# Antibody Fv design against a Bradyrhizobium Rap1a/Tai family immunity protein

A tyrosine on one of the target's helices sits where the antibody's VH and VL domains meet, and in the starting model loops from both close around it. The target is a Rap1a/Tai family immunity protein from Bradyrhizobium, or possibly one domain of it. All structures and binding outcomes here come from computer prediction, not from measurement.

Target sequence: MLAHWGPAHAWNSASNLSGYCSTLIEELDKGVAPLSYRSVVCVTYFQGVGDALTKQAGANPASRCMADRYLNLDDLRHPRIFQEYLAKHPGRLDDVASDVIRDALEEACRQ

Starting Fv: VH: QVQLQESGPGLVKPSETLSLTCTVSGYTMSHGIFENWIRQPFGKGLEWMGYIVYGDLVIFNPSLKNRVTISRDTSKNQFSLKLSSVTAADTAVYYCARNEPPIGMDYWGQGTTVTVSS VL: DIQMTQSPSSLSASVGDRVTITCRASQDIINDLNWYQQKPGKAPKLLIYYASSLYSGVPSRFSGSGSGTDYTFTISSLQPEDIATYFCQQTYSDPLTFGGGTKLEIK

The predicted pose of the binder on its target:
Amino acid sequence: MLAHWGPAHAWNSASNLSGYCSTLIEELDKGVAPLSYRSVVCVTYFQGVGDALTKQAGANPASRCMADRYLNLDDLRHPRIFQEYLAKHPGRLDDVASDVIRDALEEACRQ
Amino acid sequence: QVQLQESGPGLVKPSETLSLTCTVSGYTMSHGIFENWIRQPFGKGLEWMGYIVYGDLVIFNPSLKNRVTISRDTSKNQFSLKLSSVTAADTAVYYCARNEPPIGMDYWGQGTTVTVSS
Amino acid sequence: DIQMTQSPSSLSASVGDRVTITCRASQDIINDLNWYQQKPGKAPKLLIYYASSLYSGVPSRFSGSGSGTDYTFTISSLQPEDIATYFCQQTYSDPLTFGGGTKLEIK
Repeated sequence: MLAHWGPAHAWNSASNLSGYCSTLIEELDKGVAPLSYRSVVCVTYFQGVGDALTKQAGANPASRCMADRYLNLDDLRHPRIFQEYLAKHPGRLDDVASDVIRDALEEACRQ
Repeated sequence: QVQLQESGPGLVKPSETLSLTCTVSGYTMSHGIFENWIRQPFGKGLEWMGYIVYGDLVIFNPSLKNRVTISRDTSKNQFSLKLSSVTAADTAVYYCARNEPPIGMDYWGQGTTVTVSS
Repeated sequence: DIQMTQSPSSLSASVGDRVTITCRASQDIINDLNWYQQKPGKAPKLLIYYASSLYSGVPSRFSGSGSGTDYTFTISSLQPEDIATYFCQQTYSDPLTFGGGTKLEIK
């Protein structure tokens, strides 16, 4: 957890983030502009995870693969990879979203 | 501890540009944090004016008809509001606030009164 | 734009009373709803986020409930320090919009 962020609820659950990212995917598929608040939440959350993974890159082969997948922040495949992972792992819905994203990208990276 | 503080002129002439700065401390401007401007005419409700997110994505209230500019200077820990072509209707208390979704706006400045008068 | 219709606009209650304030959204906002307290001359303070989550440090007498378009804010036992105006806010869609407010007074 990021201890310097506000109160104890500084993280999103995978379920909450999945909801935000569903809105993003729908808006992109329909060509909606400007993006809604919920869509911006999804985008900026993935940018934050990508920055954290980039700082860890080079220490661990799994971290390097994930960082390489995240270096292009304009690539909106990452929210879709996350949604597909959750569909296969419904028991992860209450988990911390950043942990689930890491695992989803690790799985995609091995394929 | 997180703190936000508004600064800027309290009196602005009609047709001029209102310019305010919010100075922040106690957190790092980063992804996932939304920095907002909200205003409140005396005795009335709150109106969200817009936000900036890290990476300088800005969204404005369309009721303000593109009169709003929001910008950020991370080296000074500041984000700013400009409202062009002001009228007496723009007289209000102006607040800066931040949130990290799904949490609402949990930190606000104390507010600064701006009066638009000849 | 999502309109937030807040009621009542004002109310008067006694210490110890249960107080209920409602917000109705013009469309489903899927629990993207916050409640704020604003005392005279002060900035708003966050009490409840995501419809029902109590913000850290907020007394447990405050609660939120509801779903879809209909949301409720409750003070289980009114205290003298709860004199304030209360606002709901939706964060489902831009522009982010607030309810008109409920001015709460103590008899």

The tyrosine is Tyr37, in a mostly helical site that also includes Arg38, Val40, Val41, Gln47 and Asp51. Antibody residues are marked VH or VL and numbered sequentially along each chain; all others belong to the target. Each trial is made on the template, the best design so far, and compared with it.

## Trial 1: VH H31F + VL T91H + VL D94H

VH His31 hydrogen-bonds to Gln47 and Asp51 and lies against Gly48. VL Thr91 and VL Asp94 both touch Tyr37, the aspartate also bonding to its backbone. Computed binding goes up, and this variant becomes the template.

The pose shifts. VH Phe31 rests on Leu2, Tyr45 and Gly48, while VH Tyr54 gains contacts with Thr44 and Gly48. VL His91 hydrogen-bonds to Tyr37, and VL His94 bonds to the Leu35 backbone while touching Ser36 and Tyr37. Added nonpolar contact and a closer hold on Tyr37 may both help, but no single change can be credited.

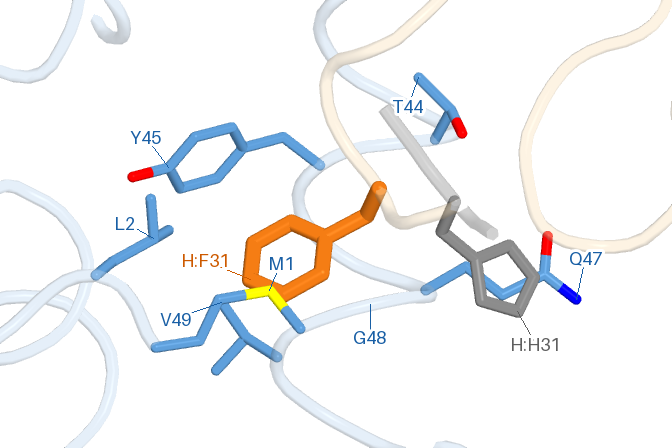
VH H31F near target Leu2, Tyr45, Gln47 and Gly48, with the old side chain gray, the new one orange and target residues blue. Only one of the repeated predictions is pictured each time, with dashes for its possible hydrogen bonds; the text counts only contacts that most of the models share.

## Trial 2: VH Y51T + VH L57D

VH Tyr51 lies against Tyr37 and Val40, and VH Leu57 also touches Val40. The variant comes out far behind in the prediction, and the template stays.

No reliable pose emerges, so new contacts cannot be read. Shrinking the ring and placing a charge beside a valine could each spoil this hydrophobic patch.

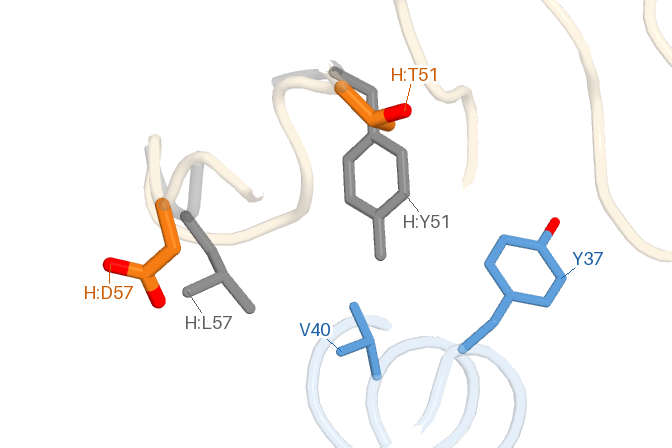
VH Y51T + VH L57D laid onto the template's pose, with target Tyr37 and Val40.

## Trial 3: VH Y51R + VL Y92K + VL S93A

VH Tyr51 covers Tyr37 and Val40, VL Tyr92 leans on Arg38, and VL Ser93 only grazes Tyr37. The result is a far poorer predicted binder and is dropped.

Its placement on the target is uncertain. Plausibly, arginine suits the nonpolar patch badly and lysine repels Arg38, though the changes cannot be separated.

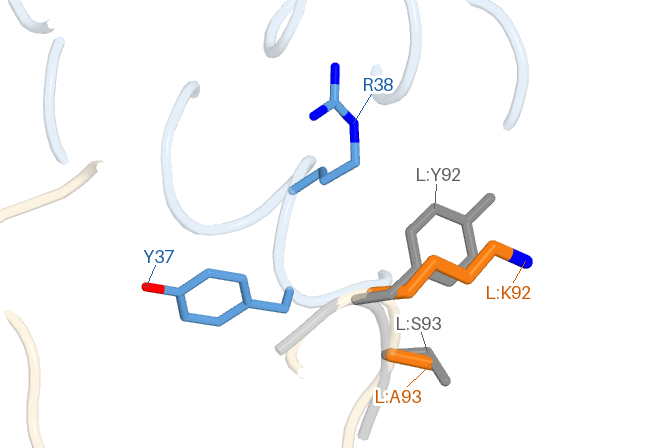
VL Y92K + VL S93A laid onto the template's pose, with target Tyr37 and Arg38.

## Trial 4: VL D32E

VL Asp32 forms a salt bridge with Arg38. With glutamate, computed binding is about level, so the template keeps aspartate.

VL Glu32 preserves the bridge and also lies along Arg38. VL Ile30 picks up contact with Arg38, and VH Phe31 with Trp5, to no evident benefit. The charge seems to matter more than the side chain's length.

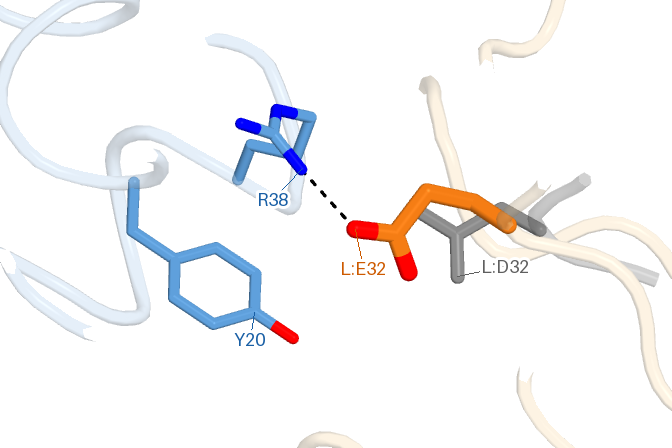
VL D32E with target Tyr20 and Arg38.

## Trial 5: VH Y54F

VH Tyr54 touches Gln47, Gly48 and Asp51, hydrogen-bonds to Asp51 and shares a backbone hydrogen bond with Thr44. Computed binding goes down, and tyrosine stays.

VH Phe54 retains only the Gln47 contact. The hydroxyl is the sole chemical difference, so it probably anchors the ring by bonding to the Asp51 carboxylate.

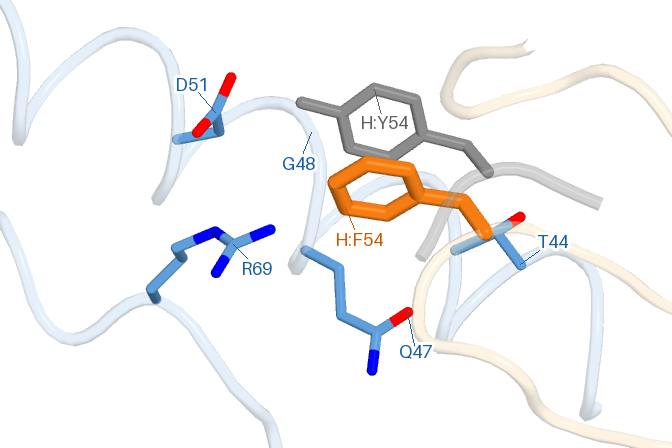
VH Y54F with target Thr44, Gln47, Gly48 and Asp51.

## Trial 6: VL H91W

VL His91 sits against Tyr37 and hydrogen-bonds to it. Tryptophan comes out behind in the prediction and is not kept.

The larger ring still touches Tyr37 and reaches Tyr20, but the hydrogen bond is gone. The extra surface apparently does not make up for a compact, polar fit.

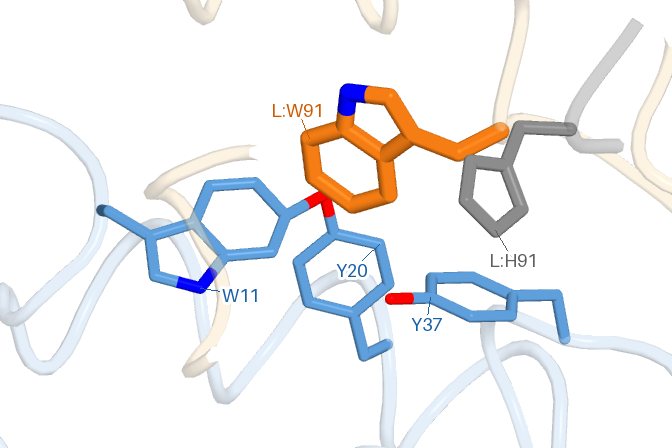
VL H91W with target Trp11, Tyr20 and Tyr37.

## Trial 7: VL D32P

VL Asp32 is the template's charged partner for Arg38. Proline makes a poorer predicted binder, leaving the template unchanged.

VL Pro32 has no lasting contact with the target, and VH Tyr54 loses its bond with Thr44. Since glutamate is tolerated, the missing salt bridge is the likely cause, although proline may also distort the loop.

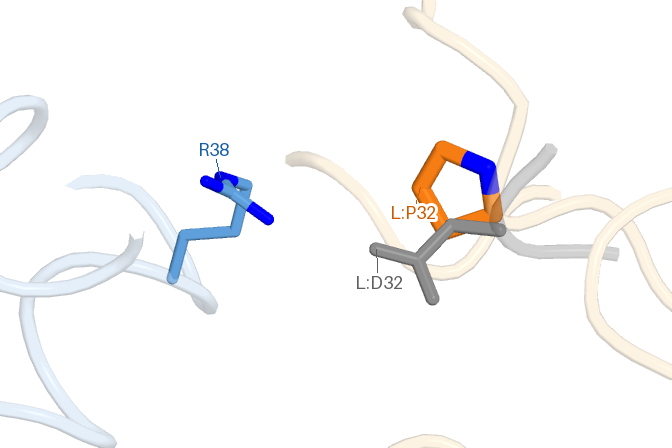
VL D32P with target Arg38.

## Trial 8: VH Y51V + VL D32N

VH Tyr51 contacts Tyr37 and Val40, while VL Asp32 pairs with Arg38. Computed binding goes down sharply, and neither change is carried forward.

The model finds no convincing pose. Valine lacks the ring's reach, and asparagine lacks aspartate's charge. Every replacement of VH Tyr51 fares very badly, which suggests that it matters, but each comes with other changes.

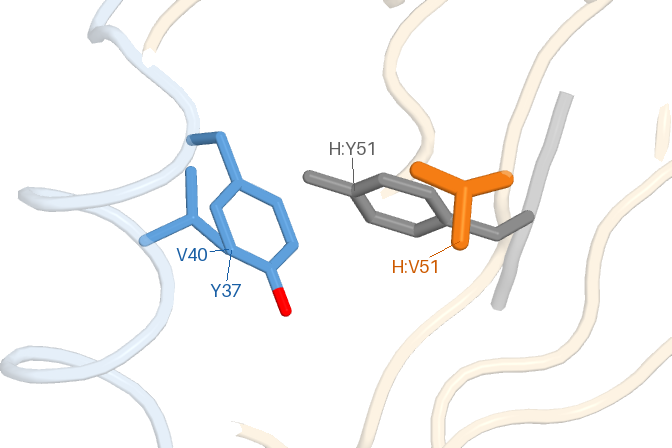
VH Y51V with target Tyr37 and Val40.

## Trial 9: VH F34W

VH Phe34 nestles against Tyr37, Val40, Val41 and Thr44. The variant falls behind in the prediction, so phenylalanine remains.

VH Trp34 touches the same residues, but VH Tyr54 loses its Thr44 bond and its Gly48 contact. The bulkier ring may nudge the neighbouring loop out of place without adding anything itself.

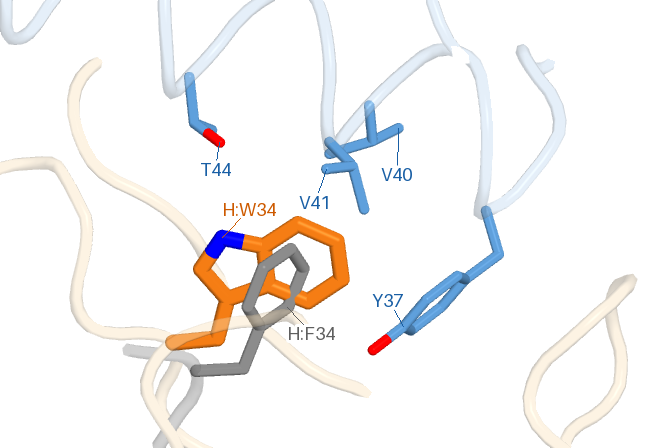
VH F34W with target Tyr37, Val40, Val41 and Thr44.

## Trial 10: VH N99M

VH Asn99, in CDR-H3, hydrogen-bonds to Tyr37. With methionine, computed binding goes down, and the change is discarded.

VH Met99 touches Tyr37 without bonding to it, and a new hydrogen bond from VH Glu100 to Trp11 does not rescue the variant. The position may need the short polar amide.

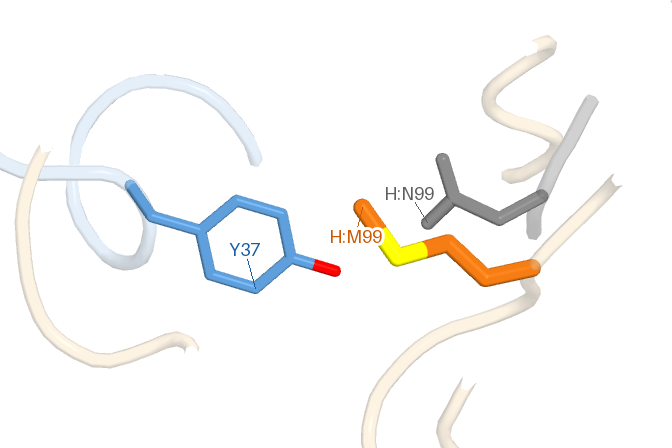
VH N99M with target Tyr37.

## Trial 11: VH F31W

VH Phe31 rests on Leu2, Tyr45 and Gly48. The tryptophan variant is a poorer predicted binder, and the template stands.

VH Trp31 keeps Tyr45 and Gly48 but trades Leu2 for Trp5 and Val49, while the bond between VH Tyr54 and Thr44 disappears. The larger ring may fit less well, though the contacts give no clear cause.

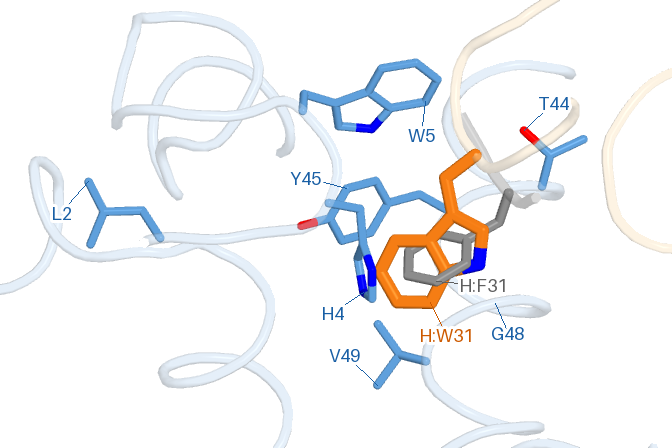
VH F31W with target Leu2, Trp5, Tyr45, Gly48 and Val49.

## Trial 12: VH G32L

VH Gly32 has no lasting contact with the target in the template. Leucine comes out ahead in the prediction and joins the template.

VH Leu32 settles against Tyr45, probably filling nonpolar space that glycine leaves empty. Across the interface, VL Tyr92 gains backbone-to-backbone hydrogen bonds with Tyr37 and Arg38. VH Phe34 loses Thr44, VH Tyr51 loses Val40, and VH Tyr54 loses its Thr44 bond, so that bond appears dispensable.

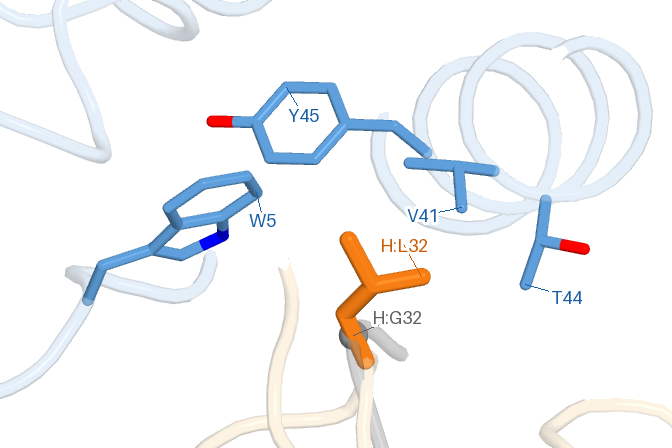
VH G32L with target Trp5, Val41, Thr44 and Tyr45.

## Trial 13: VH Y54L + VL Y92M

VH Tyr54 touches Gln47 and Gly48 and hydrogen-bonds to Asp51. VL Tyr92 leans on Arg38 and bonds through its backbone to Tyr37 and Arg38. Computed binding goes down steeply, and both tyrosines stay.

VH Leu54 makes no consistent contact. VL Met92 still touches Arg38 but loses the backbone bonds, and VH Ile103 newly meets Trp11. Losing the Asp51 bond probably contributes, as with VH Y54F, but each change's share is unknown.

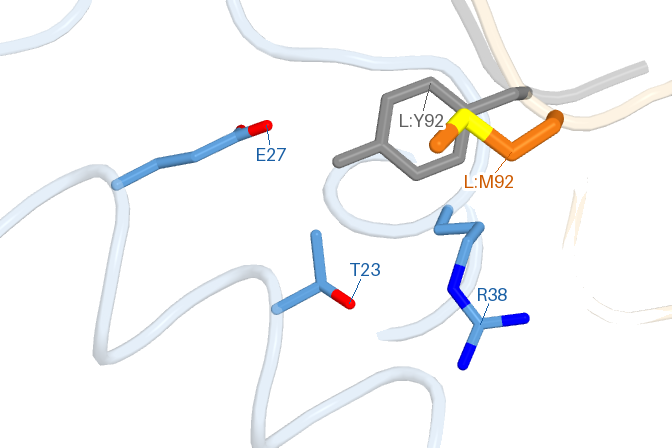
VL Y92M with target Thr23, Glu27 and Arg38.

## Trial 14: VH G55R + VL Y50F

VH Gly55 makes no regular contact with the target, and VL Tyr50 just brushes Arg38. The variant is a better predicted binder and becomes the template.

VH Arg55 lies along Gln47 and forms a salt bridge with Asp51, while VL Phe50 still only brushes Arg38. The new charge pair is the likelier explanation, although neither change is tested alone.

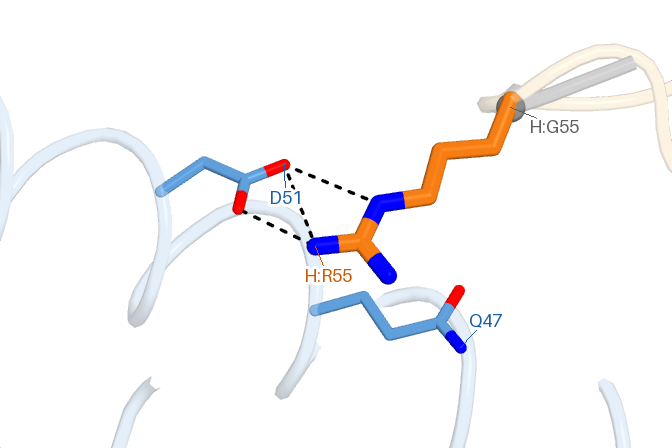
VH G55R with target Gln47 and Asp51.

## Trial 15: VH N99E

VH Asn99 supplies a hydrogen bond to Tyr37. Glutamate comes out behind in the prediction, so asparagine is retained.

VH Glu99 also bonds to Tyr37, and VL His91 bonds to it as well, so the contacts do not explain the loss. Methionine and glutamate are both longer than asparagine, which hints at limited room; burying a charge could add a further cost.

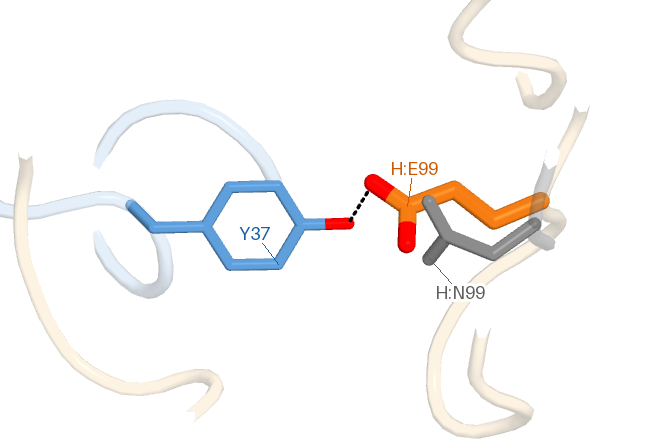
VH N99E with target Tyr37.

## The resulting design

The best design is the template from trial 14, carrying VH H31F + G32L + G55R and VL Y50F + T91H + D94H. It is a far better predicted binder than the starting Fv, and its interface is modelled with confidence.

Final Fv: VH: QVQLQESGPGLVKPSETLSLTCTVSGYTMSFLIFENWIRQPFGKGLEWMGYIVYRDLVIFNPSLKNRVTISRDTSKNQFSLKLSSVTAADTAVYYCARNEPPIGMDYWGQGTTVTVSS VL: DIQMTQSPSSLSASVGDRVTITCRASQDIINDLNWYQQKPGKAPKLLIYFASSLYSGVPSRFSGSGSGTDYTFTISSLQPEDIATYFCQQHYSHPLTFGGGTKLEIK

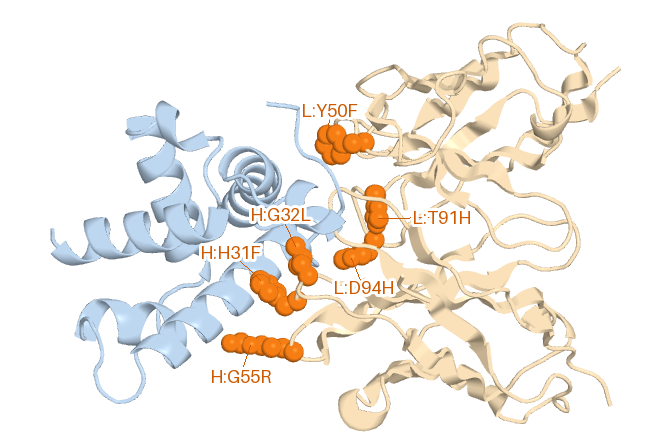
The whole final complex, with the target pale blue, the Fv pale orange and side chains that differ from the start as orange spheres.

## What the target wants from a binder

The predictions favor enclosing Tyr37 with a mix of rings and compact polar groups. VH Phe34, VH Tyr51, VL His91, VL His94 and VL Leu96 surround it, and VH Asn99 hydrogen-bonds to it. The nonpolar stretch at Val40, Val41 and Tyr45 suits medium-sized hydrophobic side chains, here VH Phe31, VH Leu32 and VH Phe34.

They also favor complementary partners for the charges on either side. Arg38 takes aspartate or glutamate at VL position 32, with VL Tyr92 alongside. Asp51 takes the hydroxyl of VH Tyr54 and probably benefits from the positive charge of VH Arg55.

The changes to avoid, on these predictions, are tryptophan at VH 31, VH 34 or VL 91, methionine or glutamate at VH 99, and loss of the VH Tyr54 hydroxyl or the acid at VL 32. Replacing VH Tyr51 or VL Tyr92 also looks risky, though that evidence comes only from combined changes.